Mutating a minibinder against an RNA 2',3'-cyclic phosphodiesterase

The target is RNA 2',3'-cyclic phosphodiesterase from Rhodobacterales, or possibly one domain of it.

Target sequence: MRAFLAIALSDAAIAALSRLQAGLPLGRPVAPENLHLTLAFLGDQPEEALEALHEELERLAVKPFTLHFTGLGRFGAAKPRLIFADVAPDPALLKLREDILRALRRAGLSAPKERFHPHVTLARLGGNAGSGREAEVLQGFFERFGDTLLPEVPVTCFGLYRSVLHPKGARYDRLADYGAAAI

Starting binder sequence: MVTTPELPILIYEQEDEDFMEFFKDASAAGELSREFRERLRRILEEGPFPEELRSFLFRELAKQ

Modelled complex:
């Protein structure tokens, strides 16, 4: 079971990000209901490992904070594979990430070694995205939309998700919530 | 040049076939550092990955 920990976005942020996605004429957009900020990738985990992690995560105190978008970006260098909305690594977000890494270790799971790069993936791109006309189209997208103001996201909780392969694309099932419920 | 912090994003946020294509393209273009390759090898050794993905990536890493 491929799993991850993530923050769901507000309706206002989803609406604004969906408008950006409509302006990108390349690639496969992430379905609006699947837009999220990943806190930790867990990989393909057995249910027993996720149960142990769940018990550790229930002990976390999640203090409310706010996410701030800081622009648009791409991963994959010359042939970019992912287009994303960048998120400020504010102290509260980094604290939550560090608490999660400690919970992973207490549950006997591997903790990531890489620096955290908070982001919301908007679209996945094909192999030709970095060459010729596709590169010009991407550059135009970033020039037109790179300064778009995006709404803040209030955060009171995060979730455990599993990725399920589906003929119409990946679907994300929310398995659990941690922290105060937002209303 | 693809940076090492991008590695978990690229491997976990893409389908296996898309990551395999990315790896082949970036490797051919000289965009994967030794540090990136060494970290990928360790991730493959530590984590539960599909055997097809693991086998492909170990073969590609062996080509330098």
């Amino acid at each position: 079971m491929r799993a991850f920990l993530a923050i769901a976005l507000s309706d206002a942020a989803i609406a604004a990000l969906s408008r950006l996605q409509a302006g990108l004429p390349l690639g496969r957009p992430v379905a609006p209901e699947n837009l999220h900020l990943t806190l930790a990738f867990l990989g393909d985990q057995p249910e027993e490992a996720l149960e142990a992690l769940h018990e550790e995560l229930e002990r976390l105190a999640v203090k409310p904070f706010t996410l701030h978008f800081t622009g648009l970006g791409r991963f994959g260098a010359a042939k970019p594979r992912l287009i994303f909305a960048d998120v400020a690594p504010d102290p509260a977000l980094l604290k939550l990430r560090e608490d999660i890494l400690r919970a992973l270790r207490r549950a006997g799971l591997s903790a990531p070694k890489e620096r955290f790069h908070p982001h919301v993936t908007l679209a996945r791109l094909g192999g030709n995205a970095g060459s010729g006309r596709e590169a010009e189209v991407l550059q135009g997208f970033f020039e037109r939309f790179g300064d778009t103001l995006l709404p803040e996201v209030p955060v009171t909780c995060f979730g455990l998700y599993r990725s399920v392969l589906h003929p119409k694309g990946a679907r994300y099932d929310r398995l659990a919530d941690y922290g105060a419920a937002a209303i | 040049m693809v940076t090492t912090p991008e590695l978990p994003i690229l491997i976990y946020e893409q389908e296996d076939e898309d990551f395999m294509e990315f790896f082949k393209d970036a490797s051919a273009a000289g965009e994967l550092s030794r540090e990136f390759r060494e970290r990928l090898r360790r991730i493959l050794e530590e984590g539960p990955f599909p055997e097809e993905l693991r086998s492909f990536l170990f073969r590609e890493l062996a080509k330098q």

Every structure and every effect on binding described here is predicted by computation, not measured.

The first step makes D18L in the starting binder, our initial parent, and is predicted to impair binding severely. Asp18, in the binder's second helix, forms a salt bridge with target Arg28 and a hydrogen bond through its backbone to target Arg81. The variant cannot be placed reliably on the target. Leucine has no charge to offer Arg28, which is a likely cause.

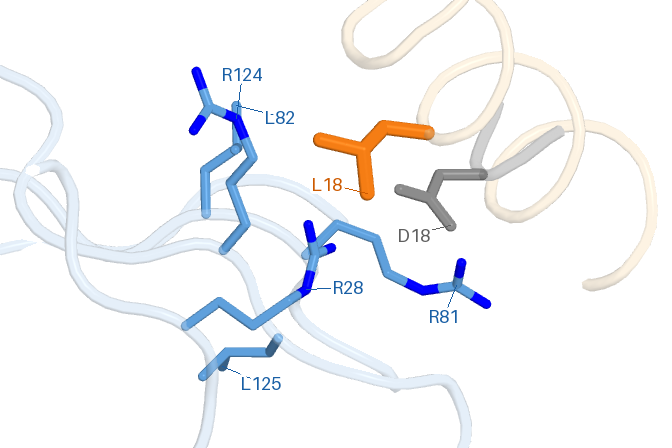
D18L laid onto the parent's pose near target Arg28, Arg81 and Arg124, with the old side chain gray, the new one orange and target residues blue. Only one of the repeated predictions is pictured each time, with dashes for its possible hydrogen bonds; the text follows the consensus of the predictions, so the two can differ.

Y12E, in the first helix, is predicted to impair binding greatly. The parent's Tyr12 rests against Phe41 and Gly43 on a target strand, whereas the glutamate variant finds no dependable pose. A flexible, charged side chain is probably a poor substitute for a ring on this nonpolar surface.

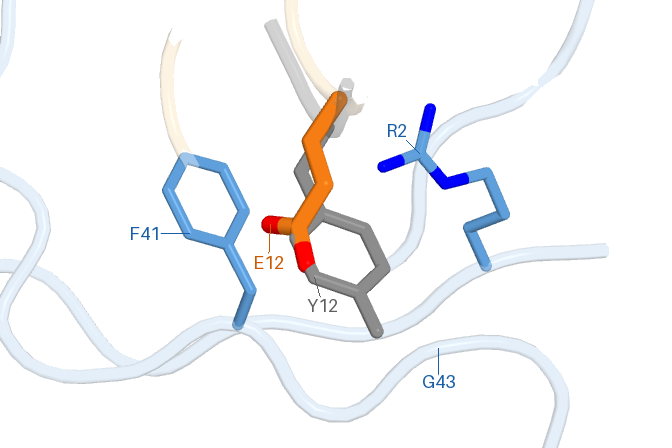
Y12E with target Arg2, Phe41 and Gly43.

With E21N, predicted binding is badly impaired. Glu21, in the second helix, only grazes target Arg81 and Gly127, yet the variant's position on the target becomes uncertain. Such light contacts do not explain the result, though lost negative charge or asparagine's weaker preference for helices could contribute.

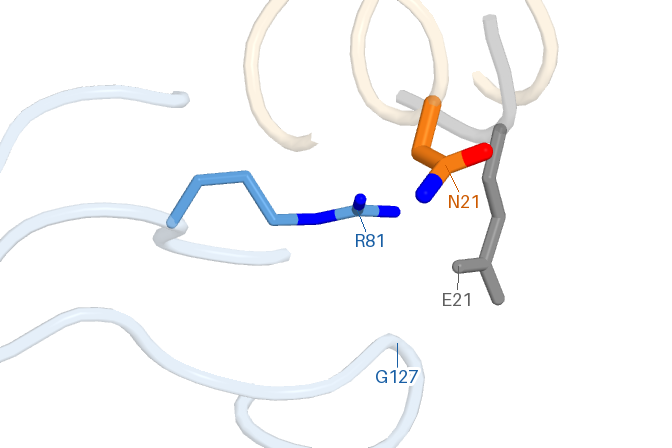
E21N laid onto the parent's pose, with target Arg81 and Gly127.

E13I is predicted to impair binding sharply. In the first helix, Glu13 lies against target Phe41, hydrogen bonds to His119 and Thr121, and uses its backbone to bond to Arg124. No trustworthy complex emerges with isoleucine, whose side chain cannot form hydrogen bonds and would presumably leave the target's histidine and threonine without a partner.

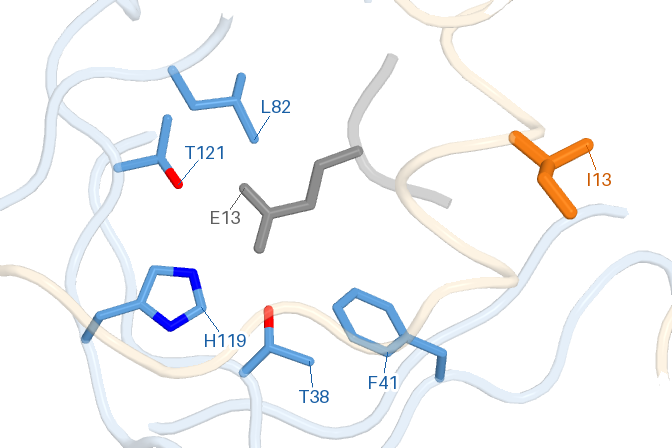
E13I laid onto the parent's pose, with target Phe41, His119 and Thr121.

Next comes V2P, which is predicted to impair binding heavily. Val2 sits in a loop at the binder's N-terminus and just brushes target Gly76 and Ala77. The variant has no well-defined placement. Proline restricts the backbone, but the contacts themselves give no clear reason for so large an effect.

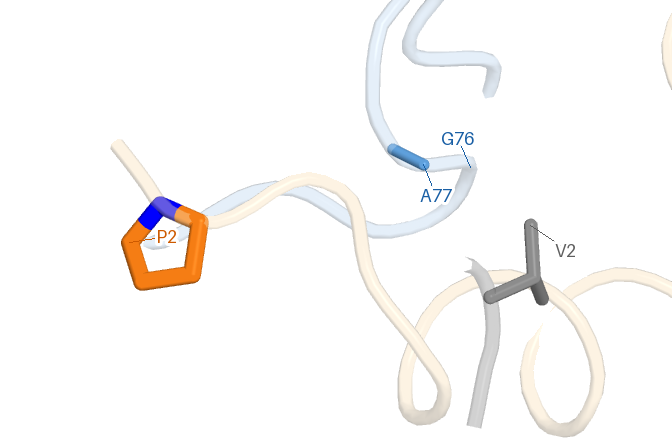
V2P laid onto the parent's pose, with target Gly76 and Ala77.

Y12N is predicted to impair binding by a wide margin. The tyrosine ring that covers target Phe41 and Gly43 gives way to a small amide, and the pose again becomes unreliable. Since asparagine is neutral, the trouble with glutamate here is probably more than a matter of charge.

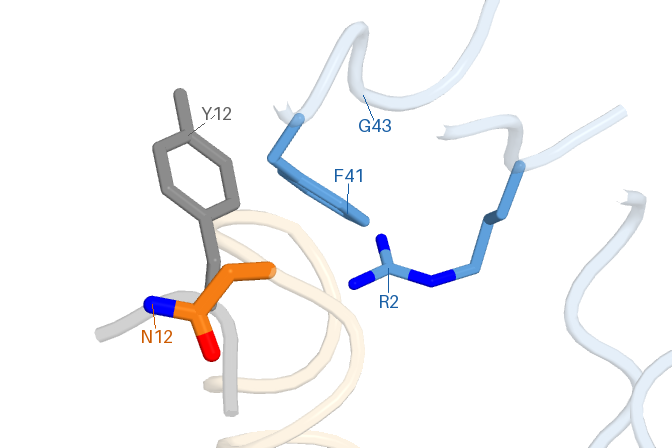
Y12N with target Arg2, Phe41 and Gly43.

In the third helix, I43P is predicted to impair binding drastically. Ile43 makes only glancing contact with target Glu114, and the variant does not settle into a credible pose. Proline lacks the backbone amide hydrogen that a helix relies on, so the damage may be to the binder's own fold.

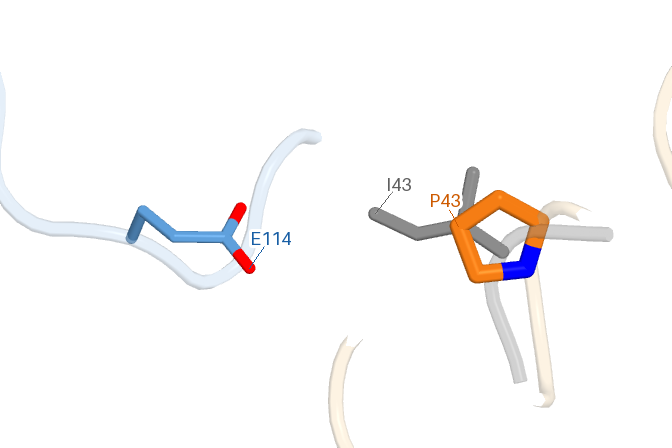
I43P laid onto the parent's pose, with target Glu114.

T4L, early in the first helix, is predicted to improve binding. Threonine and leucine alike make only faint contact with target Glu114, so the contacts do not account for the gain. Leucine generally suits helices better and may steady this one. The T4L variant becomes the parent.

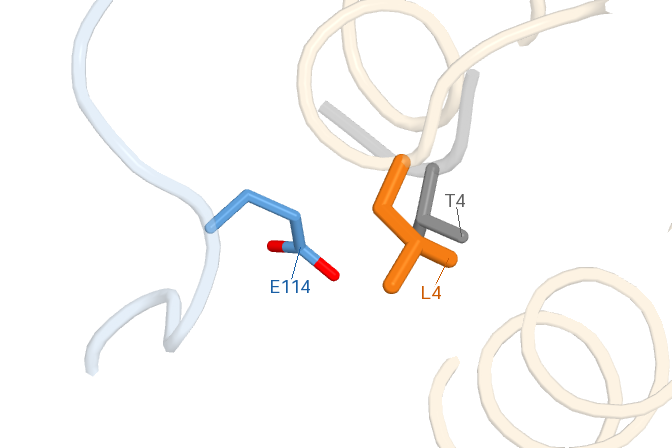
T4L with target Glu114.

E13D is predicted to impair binding. In the current parent, Glu13 touches target Leu82 as well as Phe41. Aspartate keeps those contacts and the hydrogen bonds to Thr121 and Arg124, and adds a salt bridge with Arg124. However, it loses the bond to His119, while binder Pro8 and Ile9 come away from Phe41. The right charge appears insufficient without glutamate's reach.

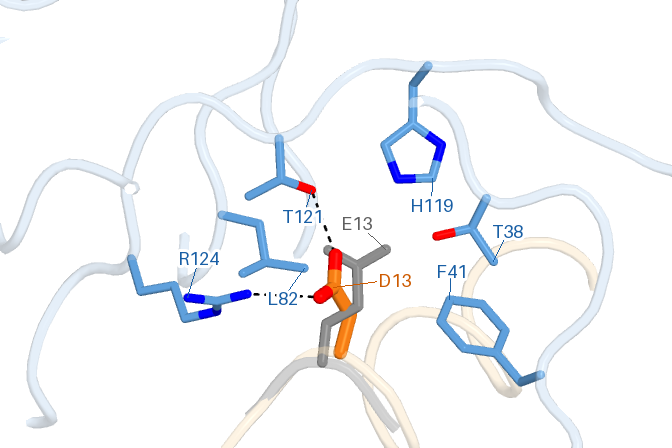
E13D with target Phe41, Leu82, His119, Thr121 and Arg124.

D25E, in the second helix, leaves predicted binding essentially unchanged. Asp25 leans on target Lys79 and forms a salt bridge with Arg81. Glutamate retains the bridge but gives up Lys79, and binder Gln14 picks up a hydrogen bond to Arg81. Either acid seems to suit this basic patch, and the parent keeps Asp25.

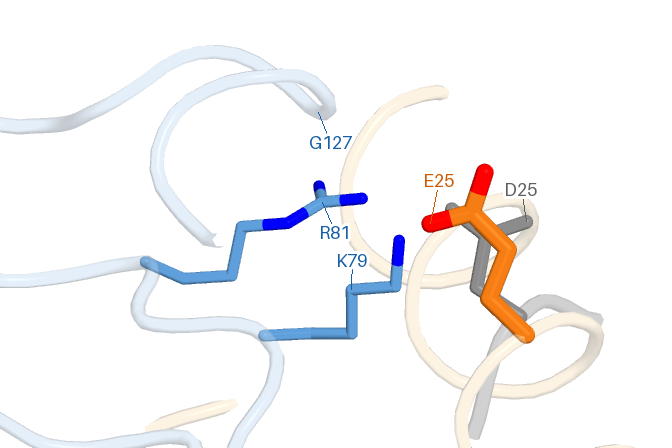
D25E with target Lys79, Arg81 and Gly127.

For R39Y, the prediction is strongly impaired binding. Arg39 extends from the third helix to lie along Lys113 and Glu114 in a target loop, forming a salt bridge with the latter. Tyrosine manages a hydrogen bond to Glu114 but loses the packing and the charge pairing, for which a neutral hydroxyl apparently cannot compensate.

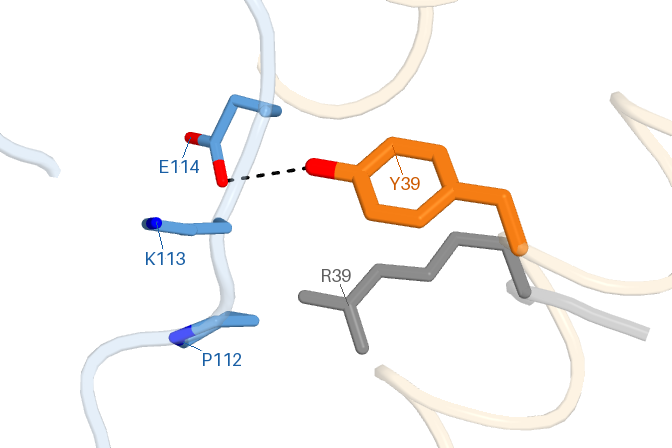
R39Y with target Pro112, Lys113 and Glu114.

Q14L, in the loop between the first two helices, is predicted to improve binding. Gln14 lies against target Arg81. Leucine holds that contact and also reaches target Leu82, as binder Leu10 now does too, although binder Pro8 leaves Phe41 and Leu10 leaves Gly76. The resulting cluster of leucines plausibly buries more nonpolar surface. This variant, carrying T4L and Q14L, is the new parent.

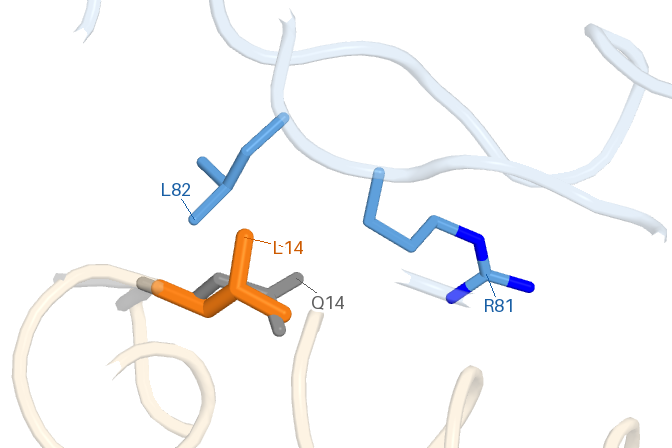
Q14L with target Arg81 and Leu82.

At the same position, L14F is predicted to impair binding substantially. Phenylalanine still meets target Arg81 and Leu82, but binder Ile9 loses Phe41, Leu10 loses Phe75, and the backbone bond from Asp18 to Arg81 disappears. The ring may be too bulky, nudging other parts of the binder out of place.

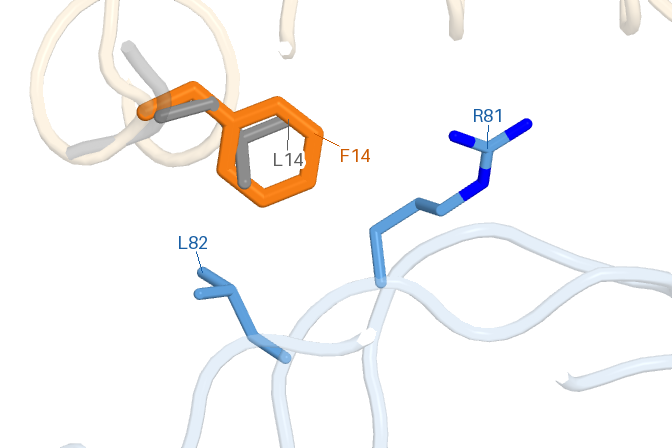
L14F with target Arg81 and Leu82.

E13Y is predicted to impair binding profoundly. Tyrosine finds new hydrogen bonds to target His36 and Thr38 and keeps the backbone bond to Arg124, but gives up glutamate's bonds to His119 and Thr121. Binder Ile9 also parts from Phe41. All three replacements of Glu13 lack the His119 bond, which suggests that this particular link matters.

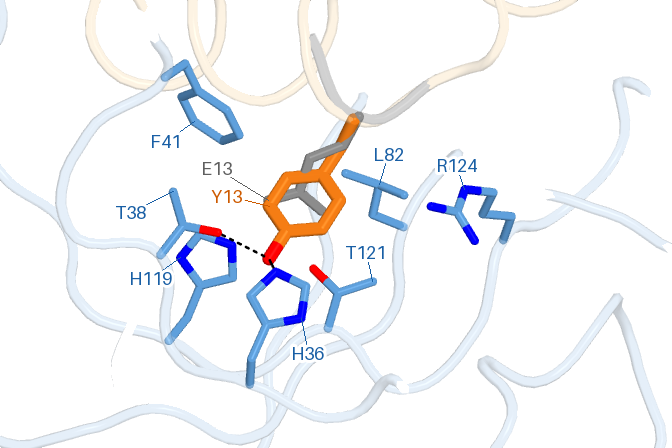
E13Y with target His36, Thr38, Phe41, His119 and Thr121.

F22W, in the second helix, makes no appreciable difference to predicted binding. Phe22 sits against target Gly76 and Arg81. Tryptophan does the same, while also touching Lys79 and hydrogen bonding to the backbone of Gly76. There seems to be room for either ring, but the added contacts bring no net gain, so Phe22 stays.

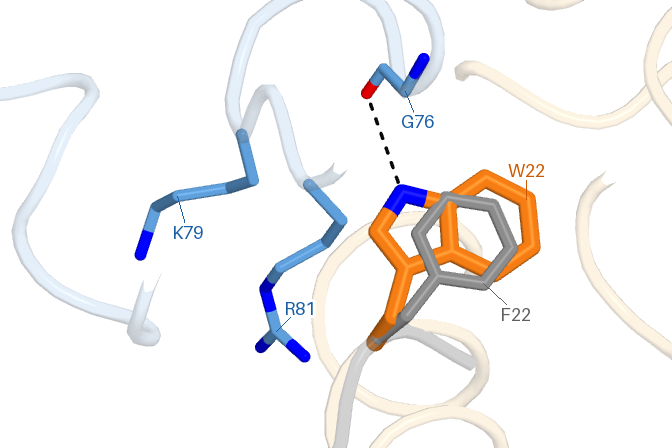
F22W with target Gly76, Lys79 and Arg81.

Y12A is predicted to impair binding. In this parent, Tyr12 lies on target Phe41 and its backbone hydrogen bonds to Arg2. Alanine still touches Phe41 but loses that bond, while binder Ile9 and Glu13 lose Phe41 and Leu10 loses Phe75. Together with the glutamate and asparagine results, this suggests that the ring helps seat the whole first helix.

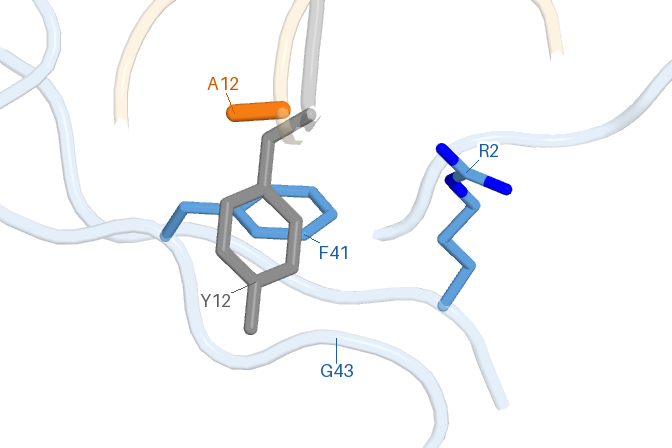
Y12A with target Arg2, Phe41 and Gly43.

E31P, in the loop after the second helix, is predicted to impair binding severely. Glu31 rests on target Ala78 and hydrogen bonds to its backbone, whereas proline keeps no consistent contact with the target. Binder Phe22 also loses Gly76, and Arg39 loses Lys113. Both the missing bond and a stiffer loop could be responsible.

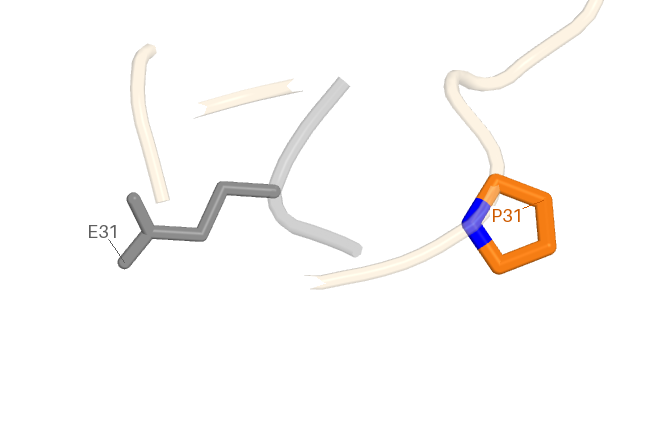
E31P with the parent laid onto the variant's pose, where no target residue is near enough to be drawn.

The best design overall carries T4L and Q14L. It has a confidently modelled interface and is predicted to bind far better than the starting binder.

Final binder sequence: MVTLPELPILIYELEDEDFMEFFKDASAAGELSREFRERLRRILEEGPFPEELRSFLFRELAKQ

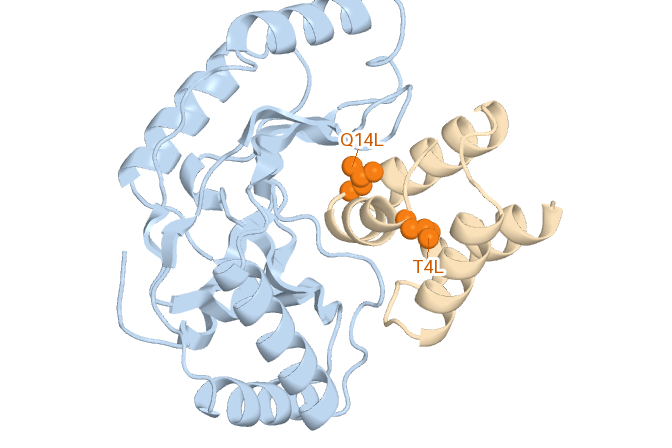
The final complex, with the target pale blue, the binder pale orange and the side chains that differ from the start as orange spheres.

Against this target, the predictions favor a binder that covers the nonpolar strand residues Phe41, Phe75 and Leu82. Binder Ile9, Leu10, Tyr12 and Leu14 do this, with tyrosine preferred over small or polar residues at position 12, and leucine over glutamine or phenylalanine at 14. Among them, position 13 is best filled by glutamate, which reaches both His119 and Thr121 of the target. Leucine is also favored at position 4, for reasons the contacts leave open.

Around this core, the predictions favor complementary charges: binder Asp18 for target Arg28, either acid at position 25 for Arg81, and binder Arg39 for Glu114. Binder Asp16 pairs with target Arg2, though it is not tested. Position 22 accepts phenylalanine or tryptophan, and glutamate is worth keeping at 21 and 31. The changes to avoid are proline at 2, 31 or 43, neutral replacements for the paired charges, and side chains that gain local contacts at the cost of the first helix's packing on Phe41 and Phe75.